The target is deoxyribodipyrimidine photo-lyase, an enzyme that uses light to repair UV-damaged DNA.

Target sequence: MNKPFKPDYADIEWSYNAEHFNAWCEGKTGFPIVDAAMRQLNHMGYMHNRPRMVVASFLSKDLLLDWRMGEKYFMEHLIDGDFASNNGGWGFSASVGVDPQPYFRIFNPLRQSERFDPDGDYIRQWVPELKDLDNKQIHDPYNRGAGDKAKKNGYPKPIVEHSECRERALAAYKAAVA

Starting binder, a 78-residue minibinder: SLPYILQVKIVDEHGRVYRYEEAITRADRDELAYLIRRADLDGMMDVVRRVLAERGTSLPFPKVEPDWDVEIRVVPRQ

Folding the sequences together gives this model.
Amino acid sequence: MNKPFKPDYADIEWSYNAEHFNAWCEGKTGFPIVDAAMRQLNHMGYMHNRPRMVVASFLSKDLLLDWRMGEKYFMEHLIDGDFASNNGGWGFSASVGVDPQPYFRIFNPLRQSERFDPDGDYIRQWVPELKDLDNKQIHDPYNRGAGDKAKKNGYPKPIVEHSECRERALAAYKAAVA
Amino acid sequence: SLPYILQVKIVDEHGRVYRYEEAITRADRDELAYLIRRADLDGMMDVVRRVLAERGTSLPFPKVEPDWDVEIRVVPRQ
Repeated sequence: MNKPFKPDYADIEWSYNAEHFNAWCEGKTGFPIVDAAMRQLNHMGYMHNRPRMVVASFLSKDLLLDWRMGEKYFMEHLIDGDFASNNGGWGFSASVGVDPQPYFRIFNPLRQSERFDPDGDYIRQWVPELKDLDNKQIHDPYNRGAGDKAKKNGYPKPIVEHSECRERALAAYKAAVA
Repeated sequence: SLPYILQVKIVDEHGRVYRYEEAITRADRDELAYLIRRADLDGMMDVVRRVLAERGTSLPFPKVEPDWDVEIRVVPRQ
């Protein structure tokens, strides 16, 4: 009988920060590409494939939240309802050992935002608080000189700092296999 | 023999993309698998630098900074 490869990461000590999970769900994380994607999902039950990978990586690595919470949220909100693709895609994005070949990936939401939405049109569509920002500021308003305007329009500051979260995620994944 | 392909993609803080693709041995593939399981990014990058150096290539930066994108993948050679 064939046994599937077991992920070594079953013992990851996830954060269970309810405020961060709610911010992710509502598209209020202060990371414009994440917020645009989650608002698109909430509004129309759809999300482009590249943003799916970005928001899943953000939840499981930047926020260090249990990826199965994100999978459940997607199943509840995606109109197309592809469970098999959803489960495998979340496991892959969370780096919990579903890929048969060696694969390592850490996304910075800002780098992904600039590559996916270079002109800021996707963010403007779904995060109207930022519609008046130029194509550089719109990806990271609080760090690119548009923080006063973003705050005035009701867009939140980033709820986490990516570099700190990256170190935390690497440590958590390493500890889970030790 | 070189039955695998190492694929590396790095994006720096300016959006500059560094992309490398090199044939590697099974031993290199197995070493990367071990380092990936342990989330040892520095170890992974040491292997990448060695593989590239064997092909006469060097990375144009001394280290990967915390805010950069990193993707390291090994696929079977076709």

The site centres on the target's Pro102 to Ile106 stretch, which pairs with the binder's third strand. Around it lie helices bearing the target's Tyr9, Arg111, Arg115, Arg166 and Leu170. All structures and changes in binding here are computed, not measured. Each mutant is built on and compared with the template, the best design so far, and every swap is in the binder.

What happens to binding in the p.Leu2Phe, p.Glu65Gly, p.Val70Ile mutant?

Prediction: It likely goes up, and this becomes the template. On the third strand, Ile70 keeps valine's backbone pairing with target Ile106 and its packing on target Phe104, which binder Ile72 now also touches. Loop residue Gly65 retains the backbone hydrogen bond to target Arg166, while position 2 has no steady contact. Fuller packing around the aromatic ring may explain the gain, though no swap is isolated.

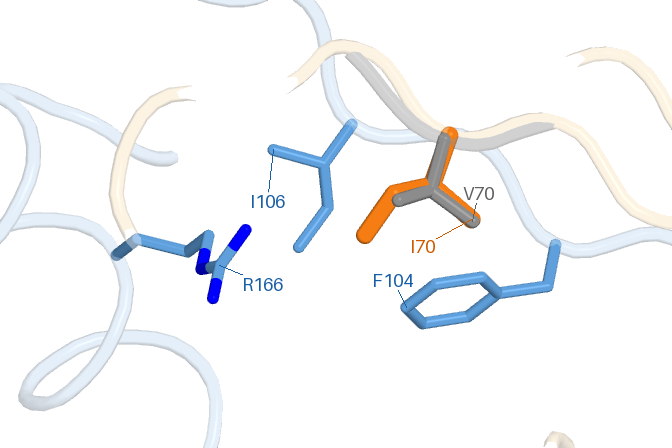
The p.Val70Ile swap by target Phe104, Ile106 and Arg166, with the old side chain gray, the new one orange and target residues blue. In every panel, a dashed line is a polar contact in that particular model; the text goes by what most predictions agree on, which may be fewer bonds.

Does the p.Tyr34Glu, p.Ser58Glu mutant weaken or strengthen the association with the target?

Prediction: It strengthens it, and both swaps are carried forward. In the first helix, Tyr34 has no steady contact, whereas Glu34 forms a salt bridge with target Lys3. Loop position 58 stays off the interface. The charge pair is a plausible cause, as is added negative charge near a site rich in arginine.

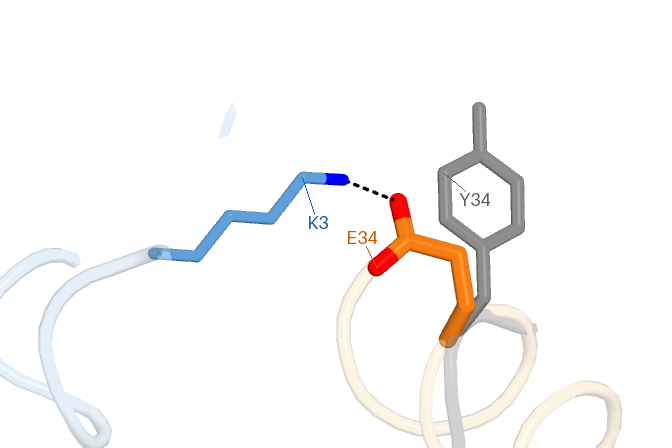
The p.Tyr34Glu swap with target Lys3.

Is p.Lys9Phe with p.Gly65Asn harmful or helpful?

Prediction: Harmful, apparently, so the template stays. On the first strand, Phe9 replaces a positive charge near target Arg115 with packing against it, which looks favorable. Asn65 keeps the backbone bond to target Arg166. These contacts do not explain the decline.

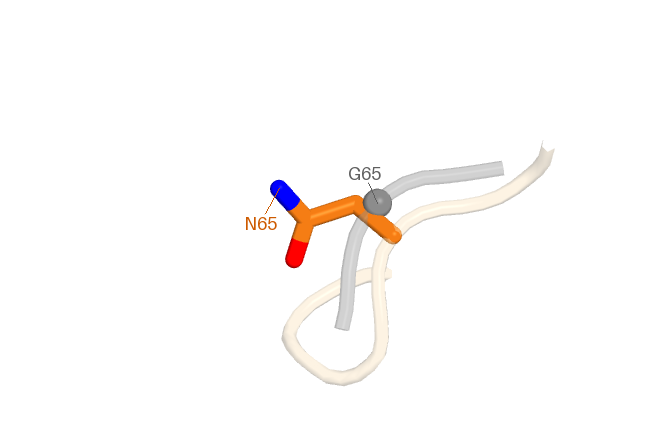
The p.Gly65Asn swap, with no target residue near enough to draw.

What happens to binding with p.Lys9Phe and p.Arg38Val?

Prediction: It likely stays put, and neither swap is kept. Phe9 again rests on target Arg115. In the first helix, Arg38 only grazes target Lys174 and Val177; Val38 packs on Val177, but binder Arg37 loses that contact. The comparison casts suspicion on Asn65 in the previous mutant, unless Val38 is offsetting a cost of Phe9.

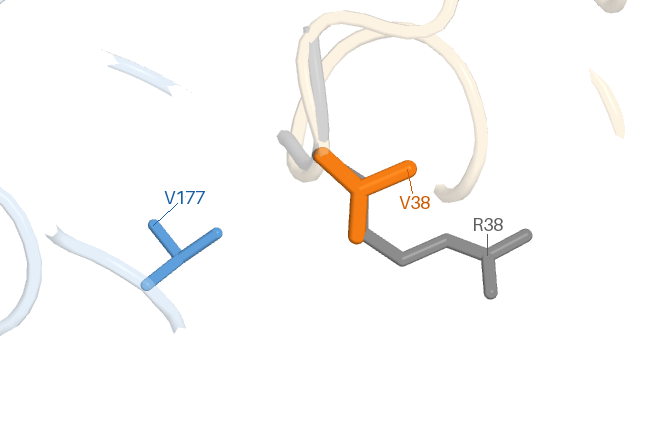
The p.Arg38Val swap with target Val177.

Does combining p.Arg37Met, p.Arg38Tyr and p.Ile72Phe weaken or strengthen the association?

Prediction: It weakens it greatly, and the template stands. Met37 keeps the backbone bond to target Tyr9 and packs on target Pro7, but cannot make arginine's salt bridge with target Asp8. Tyr38 takes over packing on target Val177. Phe72 still pairs with and packs on target Phe104, while binder Pro76 leaves target Gln101. The lost charge pair or crowding by Phe72 could be responsible.

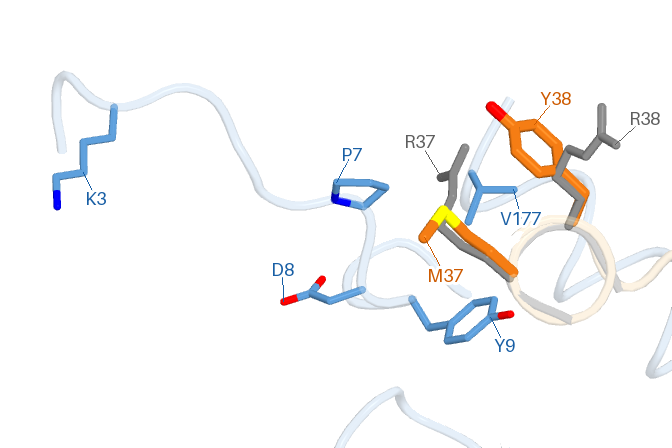
The p.Arg37Met and p.Arg38Tyr swaps with target Lys3, Pro7, Asp8, Tyr9 and Val177.

Is p.Ile10Leu with p.Thr25Ser harmful or helpful?

Prediction: Helpful, apparently, and both join the template. Neither position 10, on the first strand, nor position 25, in a loop, steadily touches the target before or after. Contacts offer no explanation; the effect may lie within the binder's own fold.

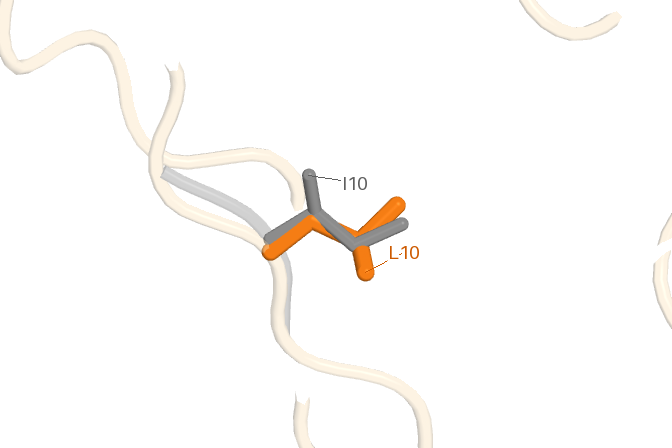
The p.Ile10Leu swap, with no target residue near enough to draw.

What happens to binding in the p.Arg29Met, p.Ile36Trp, p.Ile72Phe mutant?

Prediction: It likely drops sharply, so the mutant is set aside. In the first helix, Met29 still packs on target Pro102 but loses arginine's hydrogen bonds to target Gln101 and the Pro100 backbone. Ile36 lies on target Pro102, Tyr103 and Phe104; Trp36 leaves Pro102 and spreads to target Lys6, Tyr9 and Ser95. Phe72 keeps its contacts, but binder Leu41 loses target Phe104. Bulky rings may overfill this patch, and both Phe72 mutants fare very poorly.

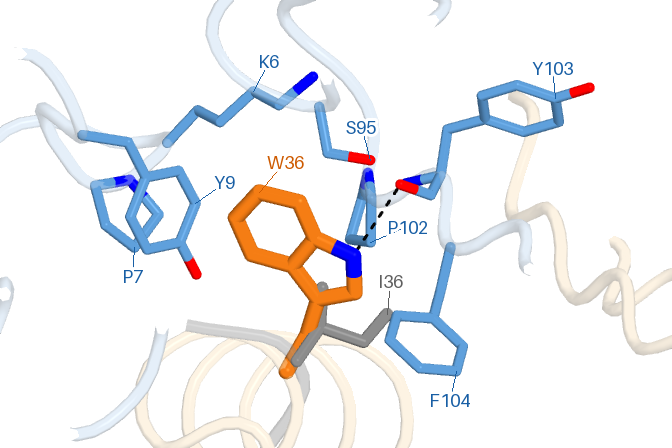
The p.Ile36Trp swap with target Lys6, Pro7, Tyr9, Ser95, Pro102, Tyr103 and Phe104.

Does the p.Asp12Asn, p.Val17Gly, p.Val74Thr mutant weaken or strengthen the association?

Prediction: It weakens it, leaving the template unchanged. Asn12 keeps the backbone bond to target Arg111 but removes a negative charge near it. Position 17 only brushes target Arg115 either way, though glycine may loosen the second strand. The more polar Thr74 preserves backbone pairing with target Pro102 but loses valine's packing there. Any of these could contribute.

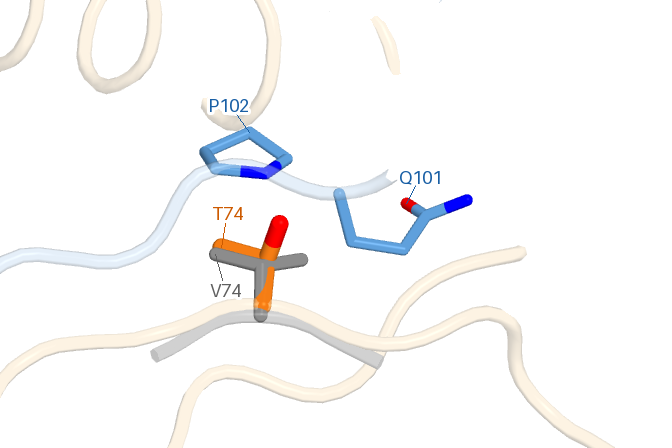
The p.Val74Thr swap with target Gln101 and Pro102.

Is the combination of p.Asp12Asn, p.Ile36Thr and p.Glu71Asp harmful or helpful?

Prediction: Harmful, apparently, and it is not kept. Asn12 again holds its backbone bond. Thr36 makes a backbone bond to target Tyr9 but gives up packing on target Pro102, Tyr103 and Phe104, and binder Ile72 stops packing on Phe104 too. The shorter Asp71 gains a salt bridge with target Arg105 while losing its hydrogen bond and packing with Tyr103. The polar gains seem not to repay the lost hydrophobic cover.

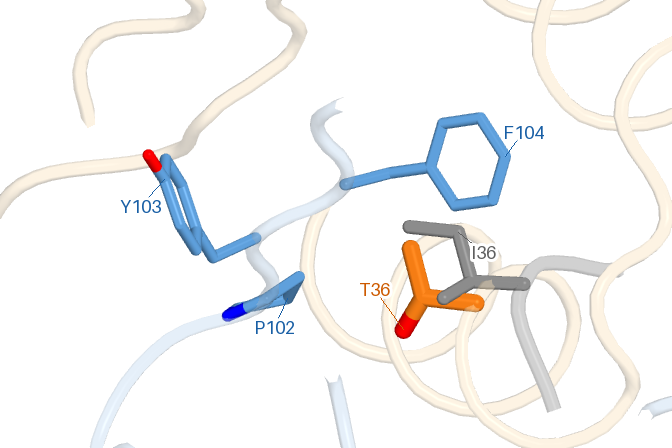
The p.Ile36Thr swap with target Pro102, Tyr103 and Phe104.

What happens to binding with p.Met44Trp, p.Ile70His and p.Ile72His?

Prediction: It likely falls steeply, and the template remains. Met44, in the second helix, and both isoleucines pack on target Phe104 in the template. The mutant cannot be placed reliably on the target, so its contacts are unknown. Polar histidines and a bulky tryptophan probably suit this hydrophobic cluster poorly.

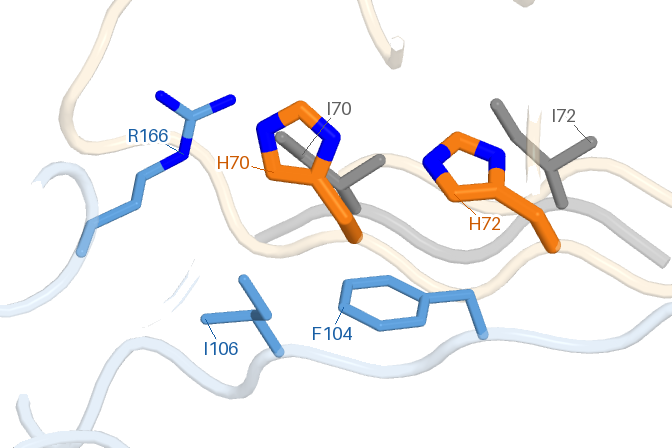
The p.Ile70His and p.Ile72His swaps with target Phe104, Ile106 and Arg166.

Does p.Glu13Pro with p.Val74Asn weaken or strengthen the association?

Prediction: It weakens it greatly, and both are discarded. Loop residue Pro13 keeps the backbone bond to target Arg111, and Asn74 still pairs with and packs on target Pro102. Binder Arg29 loses its bond to target Pro100. Such modest changes hardly explain so large a drop. Proline may strain the loop, or position 74 may disfavor polar side chains, as the Thr74 mutant also suggests.

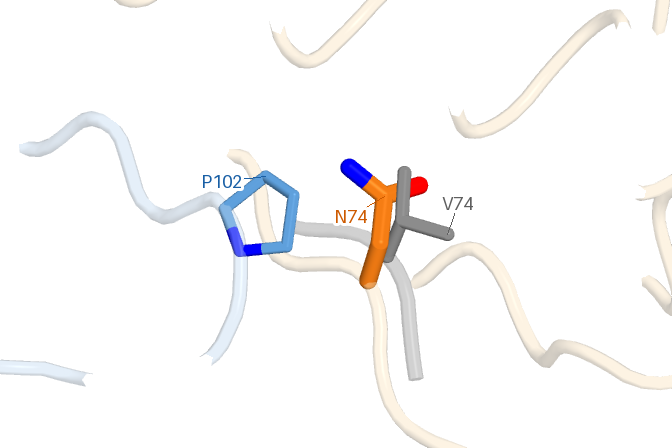
The p.Val74Asn swap with target Pro102.

Is p.Leu10Pro with p.Ile70Val harmful or helpful?

Prediction: Harmful, apparently, so the template holds. Val70 keeps its pairing with target Ile106 but loses isoleucine's packing on target Phe104 and Arg166, although binder Trp68 gains a backbone bond to Arg166. Position 10 remains off the interface, but proline lacks the backbone NH that strands use for pairing. Thinner packing and a disturbed fold are both plausible.

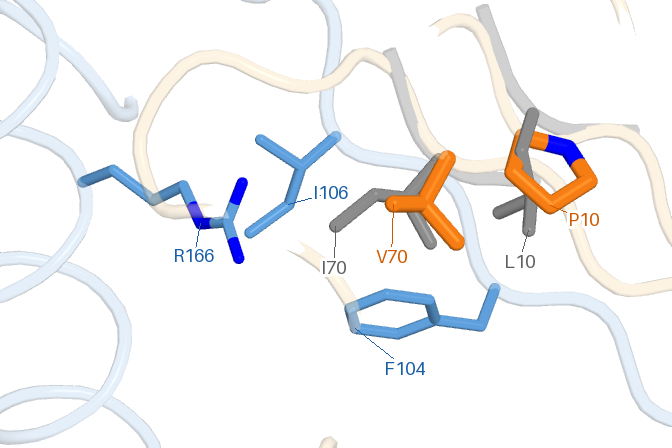
The p.Ile70Val and p.Leu10Pro swaps with target Phe104, Ile106 and Arg166.

What happens to binding in the p.Ala33Val, p.Pro76Lys mutant?

Prediction: It likely goes down, and neither swap is adopted. In the first helix, Val33 packs on target Pro102 as alanine does, but binder Arg29 loses its contacts with target Pro100 and Pro102. Lys76 gives up proline's packing on target Gln101, which passes to binder Val75. The larger valine may nudge the helix out of place.

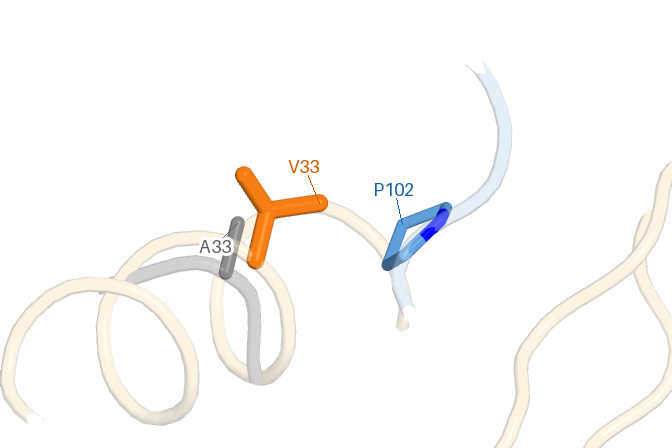
The p.Ala33Val swap with target Pro102.

Does p.Ala39Ile with p.Arg73Lys weaken or strengthen the association?

Prediction: It weakens it, and the template is retained. Loop residue Ile39 touches target Leu170, Tyr173 and Lys174, just as alanine does, and Lys73 still packs on target Tyr103. However, binder Arg29, Arg37 and Leu41 lose contacts with target Pro100, Tyr9 and Leu170, respectively. Extra bulk at position 39 may prop the surfaces apart.

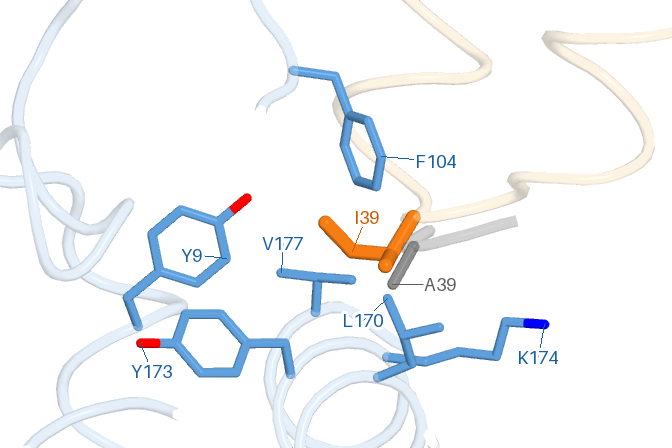
The p.Ala39Ile swap with target Tyr9, Phe104, Leu170, Tyr173, Lys174 and Val177.

Is the combination of p.Val11Glu, p.Asp69Ser and p.Ile70Val harmful or helpful?

Prediction: Very harmful, apparently, and it is dropped. On the first strand, Glu11 still packs on target Arg111 and adds a salt bridge with target Arg115, but binder Asp12 loses its bond to Arg111. Ser69 keeps the bond to the target's Asn108 backbone while losing aspartate's bond to target Gln112 and packing on target Phe107 and Arg111. Val70 touches target Phe104 but no longer Arg166. The losses at 69 and 70 probably outweigh the new charge pair.

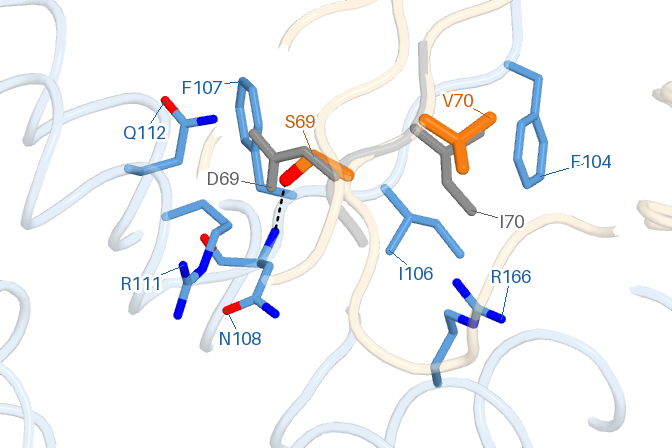
The p.Asp69Ser and p.Ile70Val swaps with target Phe104, Ile106, Phe107, Asn108, Arg111, Gln112 and Arg166.

The best design overall carries p.Leu2Phe, p.Ile10Leu, p.Thr25Ser, p.Tyr34Glu, p.Ser58Glu, p.Glu65Gly and p.Val70Ile. It is predicted to bind far better than the start, with a confidently modelled interface, although the Glu34 salt bridge is no longer a steady contact.

Final binder: SFPYILQVKLVDEHGRVYRYEEAISRADRDELAELIRRADLDGMMDVVRRVLAERGTELPFPKVGPDWDIEIRVVPRQ

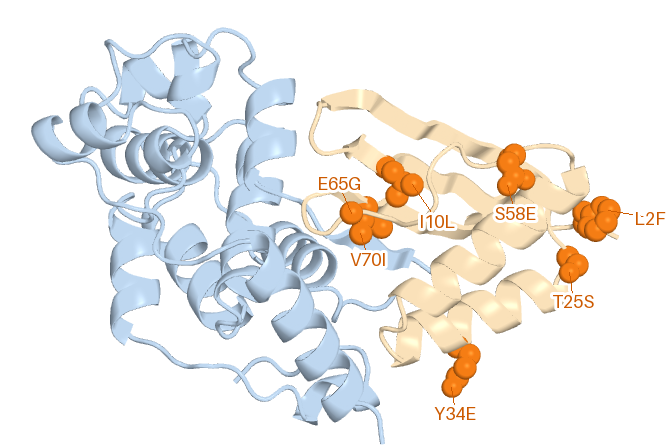
The final complex, with the target pale blue, the binder pale orange and side chains that differ from the start as orange spheres.

What does this target want? Since swaps always come in groups, preferences at single positions are inferences. The predictions favor a binder strand whose positions 70, 72 and 74 pair with target Ile106, Phe104 and Pro102. They favor medium-sized hydrophobic side chains there, with binder Ile36, Leu41, Met44, Ile70 and Ile72 surrounding target Phe104, and small alanines at binder positions 33 and 39.

At the rim, they favor keeping binder Arg29 for target Pro100 and Gln101, Arg37 for target Asp8, Asp69 for target Asn108 and Gln112, and Glu71 for target Tyr103. They disfavor large rings or polar groups in the hydrophobic cluster, proline or glycine within the binder's first two strands, and new salt bridges bought at the cost of established packing.